# Engineering a nanobody against a Pseudomonas short-chain dehydrogenase

The target was a short-chain dehydrogenase from Pseudomonas.

Target sequence, possibly one domain of the protein: MGDVIALEGCQVVQPCEPQMDELTHVLLLEVLTSLVQMRDQETDALRHANLASVTSSLGSIISRHEPQEGA

Starting nanobody, numbered sequentially along the chain: QVQLVESGGGSVQAGGSLRLSCAASGQTSSIQVMGWFRQAPGKEREGVAALYVIPGITYYADSVKGRFTVSLDNAKNTVYLQMNSLKPEDTALYYCAAAGRLVLYWRSPSEYDYWGQGTQVTVSA

All structures were modeled and all binding outcomes predicted from them, with nothing measured.

## Candidate 1: S108T

With S108T, in the binder's CDR3, predicted binding stayed put. The starting design had no reliably modeled position on the target, and exchanging one small hydroxyl side chain for another did not supply one. The starting design remained the incumbent, the best design so far.

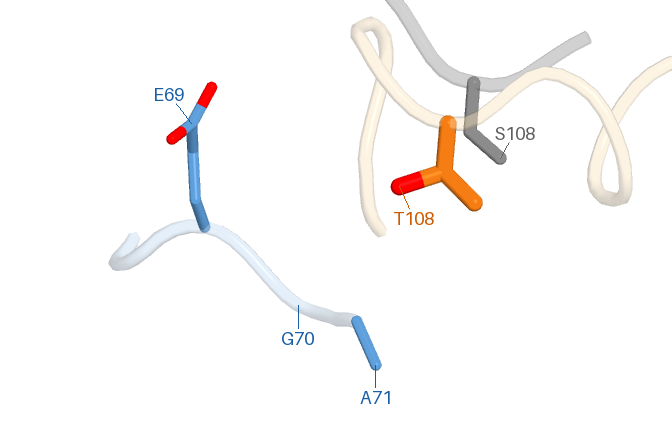
S108T is shown near target E69, G70 and A71, with the old side chain gray, the new one orange and target residues blue. Here and below, any dashes link polar atoms that lie close in one sampled model; the discussion ignores those that don't recur across predictions.

## Candidate 2: S108R

Introducing S108R at the same position gave an improvement in predicted binding. The nanobody now took a defined pose, with R108 forming salt bridges to target E22, in a helix, and E69, in a loop. The long, positive side chain probably anchored the binder between these acidic groups. This candidate became the incumbent.

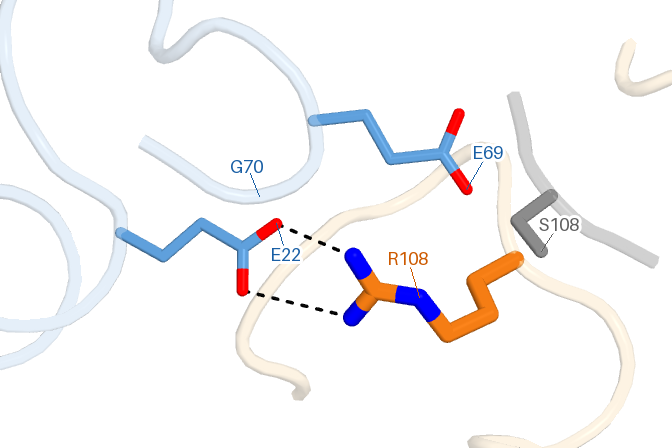
S108R is shown with target E22, E69 and G70.

## Candidate 3: Y59L

For Y59L, in CDR2, predicted binding went down sharply. Binder Y59 had hydrogen-bonded to target H25 and rested against H25 and E66, whereas the leucine variant could not be placed with confidence. Leucine has neither the ring nor the hydroxyl, and this particular incumbent may have depended on them to hold its pose. The swap was dropped.

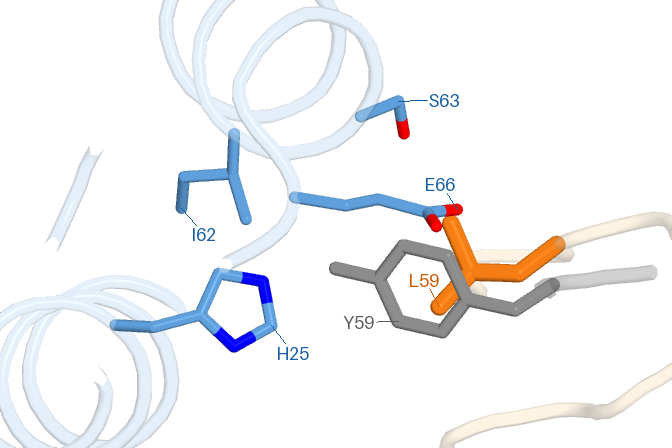
Y59L is shown with target H25, I62, S63 and E66.

## Candidate 4: I57F, V103L and Y105E

I57F in CDR2 was evaluated together with V103L and Y105E in CDR3, and the prediction was strongly unfavorable. Binder I57 had lain against target L29, L32 and G59, V103 had only grazed target V26, and Y105 had covered target E22, P67, Q68 and E69. No dependable pose remained.

A glutamate among acidic neighbors could have been repelled, and phenylalanine could have crowded the helical surface, but their effects were not separated. None of the swaps was kept.

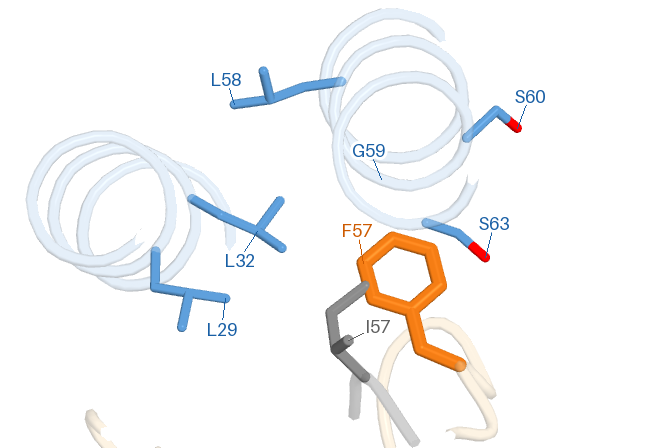
I57F is shown with target residues including L29, L32, G59 and S63.

## Candidate 5: Y52H, I54T and I57T

What happened with the CDR2 swaps Y52H, I54T and I57T was that predicted binding fell steeply. Binder Y52 had touched target L29, I54 had met target T33 and Q37, and I57 had met target L29, L32 and G59. The variant had no settled pose. More polar side chains probably suited this largely hydrophobic patch poorly, although no single swap could be blamed. The incumbent stood.

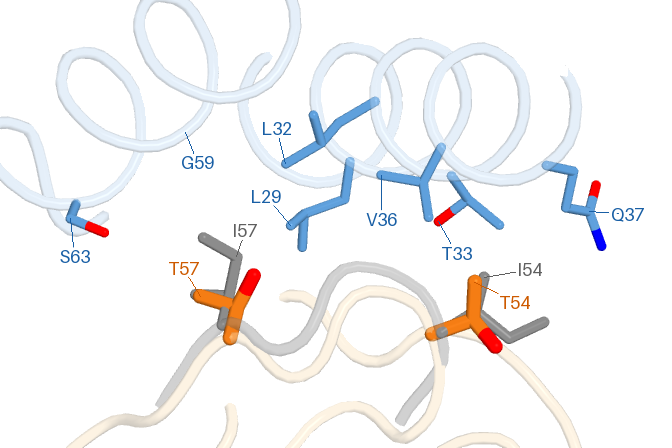
I57T and I54T are laid onto the earlier design's pose, near target L29, L32, T33, Q37 and G59.

## Candidate 6: L102V

Introducing L102V in CDR3 brought a large decline in predicted binding. Binder L102 had nestled against target L29 and E30, and with valine the complex was no longer well defined. Valine is also hydrophobic, but it is shorter and branches nearer the backbone, so it may have failed to reach the helix. Leucine was retained.

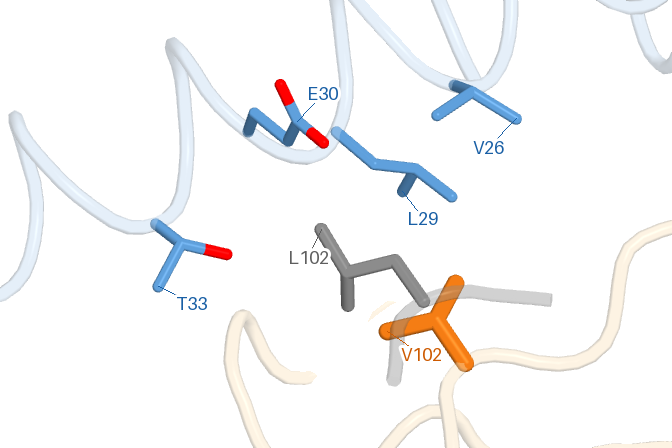
L102V is shown with target V26, L29, E30 and T33.

## Candidate 7: L104S

For L104S, also in CDR3, predicted binding went up. Binder L104 had sat against target E22 and V26. Serine preserved those contacts and added a hydrogen bond to E22, suggesting that a small polar group suited the neighboring carboxylate better than leucine did. Binder E111 also came close to target E22, a potentially repulsive pairing that did not cancel the gain. The new incumbent carried L104S and S108R.

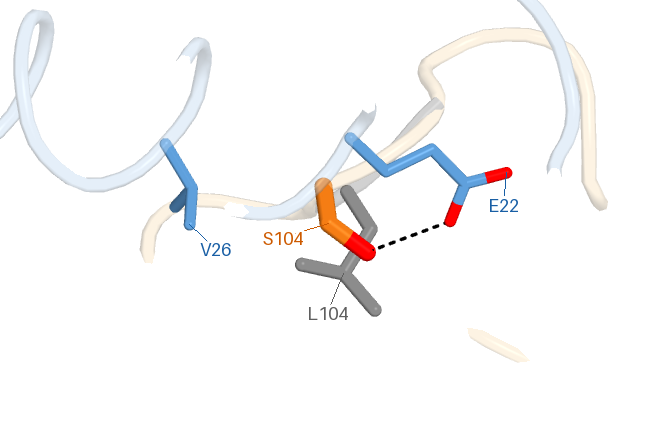
L104S is shown with target E22 and V26.

## Candidate 8: P55K

P55K, in CDR2, was evaluated for its effect on binding, and the computed verdict was strongly unfavorable. Binder P55 had leaned on target L32, while the lysine variant found no convincing placement. A charged side chain was plausibly a poor partner for that leucine, since shielding a charge from water is costly. The swap was discarded.

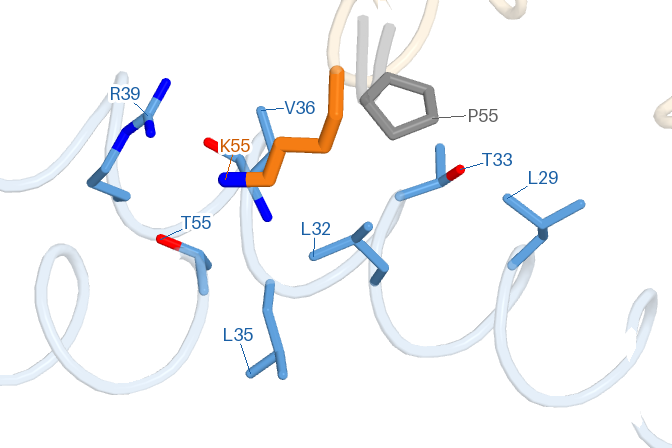
P55K is laid onto the earlier design's pose, near target L29, L32, T33, V36 and R39.

## Candidate 9: Y59L

When Y59L was made again, now alongside S104, predicted binding stayed about level. Binder Y59 had hydrogen-bonded to target H25 and contacted H25, E66 and P67. Leucine kept only the E66 contact, and binder I54 lost touch with target V36.

The incumbent was unchanged, but the contrast with candidate 3 was instructive. The two backgrounds differed only by L104S, so a firmer CDR3 attachment had perhaps made the tyrosine dispensable.

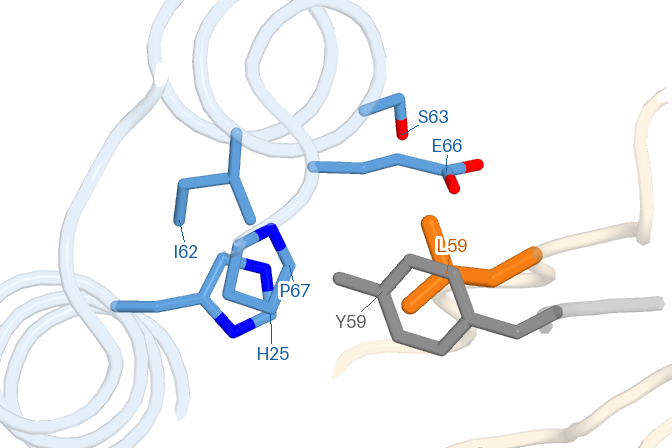
Y59L is shown with target H25, I62, S63, E66 and P67.

## Candidate 10: R108S

Introducing R108S, which restored the original CDR3 residue, gave a decline in predicted binding. The salt bridges to target E22 and E69 vanished, and serine merely brushed E69. Binder Y59 and Y105 lost contact with target P67, and binder K65 lost its salt bridge to target E66.

In exchange, binder Y59 hydrogen-bonded to the backbone of target I62, and binder W106 both hydrogen-bonded to and rested against target E66. These gains apparently fell short of replacing the lost interactions, and arginine stayed.

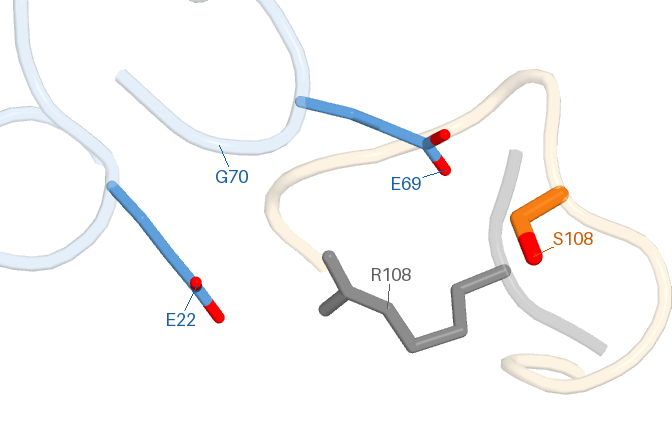
R108S is shown with target E22, E69 and G70.

## Candidate 11: R108P

For R108P, predicted binding went far down. The arginine's bridges to target E22 and E69 were again removed, and this time no credible pose survived. Proline restricts the backbone as well as lacking a charge, which may explain why it cost more than serine. The incumbent was kept.

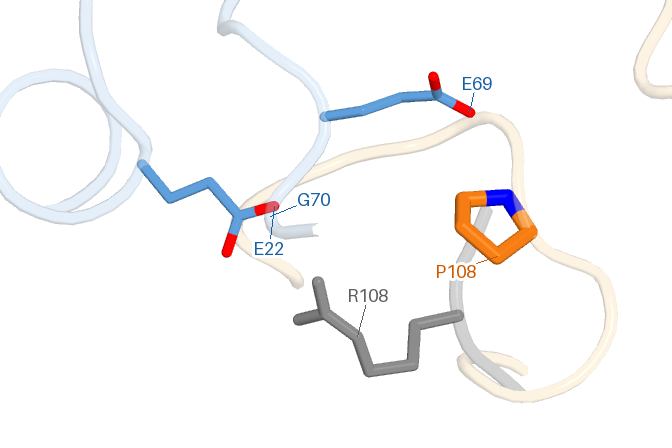
R108P is shown with target E22, E69 and G70.

## Candidate 12: P55V, Y59L and W106F

P55V and Y59L in CDR2 were evaluated with W106F in CDR3, and the prediction was favorable. Binder V55 kept proline's contact with target L32 and added T33. Binder L59 gave up target H25 and E66 but stayed against P67. Binder F106 also met target P67, whereas the tryptophan had made no consistent contact.

Elsewhere, binder I57 shifted from target L29 and L32 to I62, binder I54 left target Q37, and binder D62 approached the similarly charged target E66. A better fit of nonpolar surfaces may have outweighed the losses, but the credit belonged to the combination. All three swaps entered the incumbent.

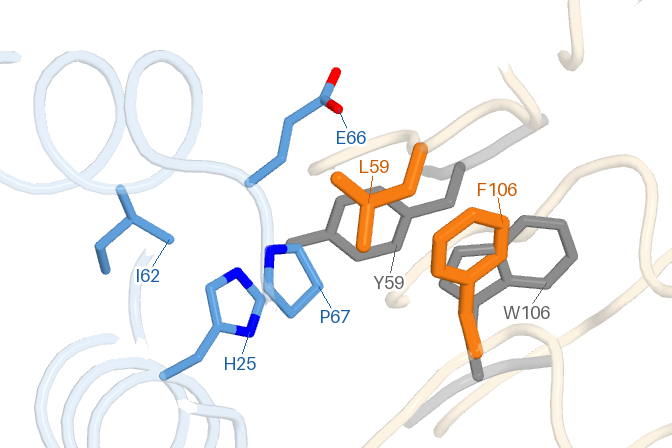
Y59L and W106F are shown with target H25, I62, E66 and P67.

## Candidate 13: I54V

With I54V, in CDR2, predicted binding hardly moved. Binder I54 had contacted target T33, and valine touched both T33 and V36. Either branched hydrophobic residue seemed adequate on this stretch of helix, and the added contact brought no evident benefit. The incumbent kept isoleucine.

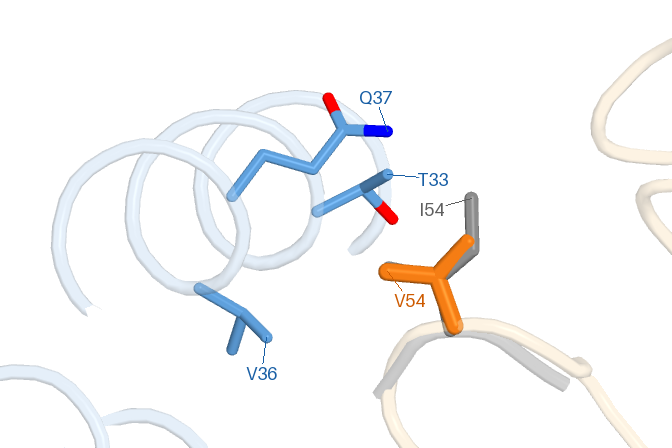
I54V is shown with target T33, V36 and Q37.

## Candidate 14: Y105F

Introducing Y105F in CDR3 produced a large decline in predicted binding. Binder Y105 had lain along target P67, Q68 and E69. Phenylalanine kept P67 and E69 but traded Q68 for target E22. Binder L59 also lost target P67, and binder S104 lost target V26.

The hydroxyl may have helped orient the ring and its neighbors, but no hydrogen bond to the target had been modeled for it, and the contacts did not fully explain so large a drop. Tyrosine was retained.

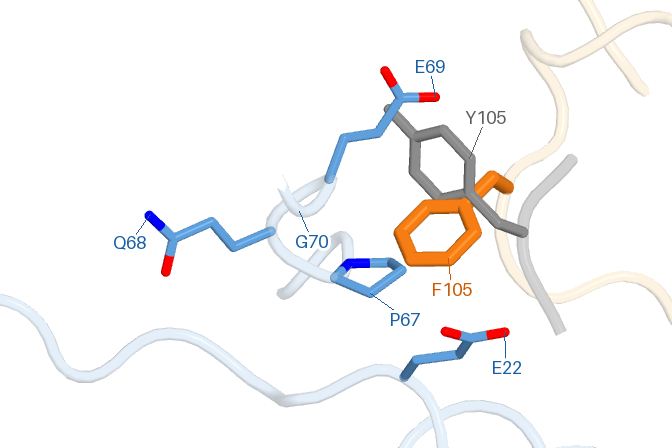
Y105F is shown with target E22, P67, Q68, E69 and G70.

## Candidate 15: I54A, V55I and L59I

For the CDR2 swaps I54A, V55I and L59I, predicted binding went down heavily. Binder I54 had met target T33, V55 had met target L32 and T33, and L59 had met target P67. The variant could not be positioned reliably. All three replacements were nonpolar, so size or branching probably mattered, though the responsible swap was not isolated. None was carried forward.

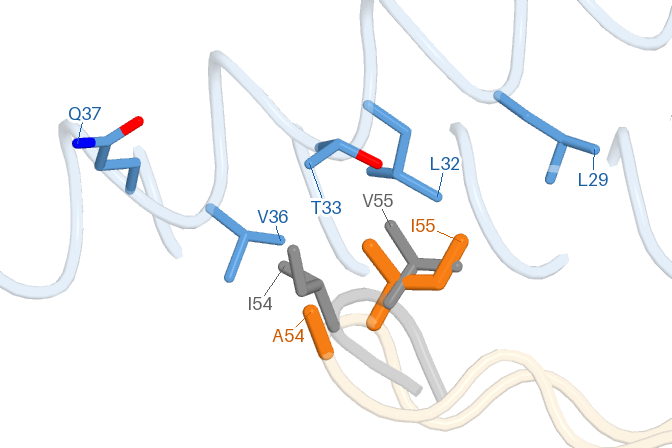
V55I and I54A are shown with target L29, L32, T33, V36 and Q37.

## Candidate 16: S104N

S104N, in CDR3, was evaluated for its effect on binding, and the prediction was neutral. In this incumbent, binder S104 rested on target V26 and no longer showed its hydrogen bond to E22. Asparagine only skimmed those residues, while binder L59 gained contact with target E66. The position appeared to accept either compact polar residue, and serine stayed.

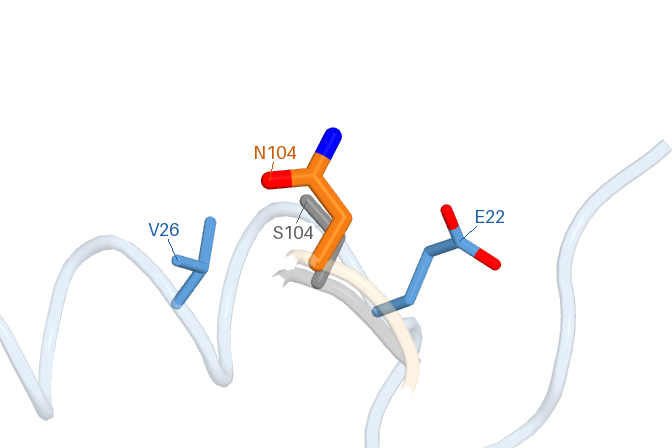
S104N is shown with target E22 and V26.

## The final design and what the target favored

The best design was candidate 12, which carried P55V, Y59L, L104S, W106F and S108R. Its predicted binding was far better than that of the starting nanobody, and its interface was modeled with moderate confidence.

Final sequence: QVQLVESGGGSVQAGGSLRLSCAASGQTSSIQVMGWFRQAPGKEREGVAALYVIVGITLYADSVKGRFTVSLDNAKNTVYLQMNSLKPEDTALYYCAAAGRLVSYFRRPSEYDYWGQGTQVTVSA

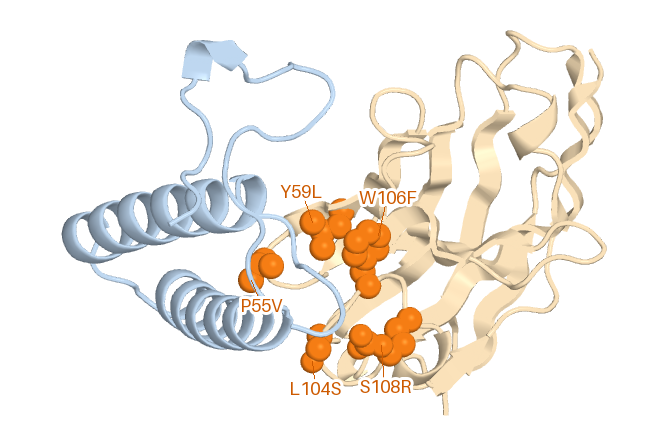
The whole final complex is shown with the target pale blue, the binder pale orange and the side chains that differ from the start as orange spheres.

In CDR3, the predictions favored arginine at binder position 108 to bridge target E22 and E69, tyrosine at 105 along the target loop from P67 to E69, and leucine at 102 against target L29 and E30. Binder position 104 did best with a compact polar residue, serine or asparagine.

In CDR2, they favored a largely hydrophobic face, with binder Y52, I54 or V54, V55 and I57 covering target L29, L32, T33 and I62. Binder L59 and CDR3 residue F106 met target P67, although their benefit was seen only together with V55. In the framework, binder K65 paired with target E66, while binder D62 and CDR3 residue E111 remained near like charges. None of those three was varied.

The predictions argued against removing the charge at binder position 108, shortening L102, deleting the hydroxyl of Y105 or placing lysine at 55. They also disfavored the combinations that made CDR2 more polar, reshaped its branched side chains, or paired a bulkier residue at 57 with an acid at 105. Chemical similarity was no guarantee of a harmless swap, and the predicted cost of a swap could depend on the rest of the binder.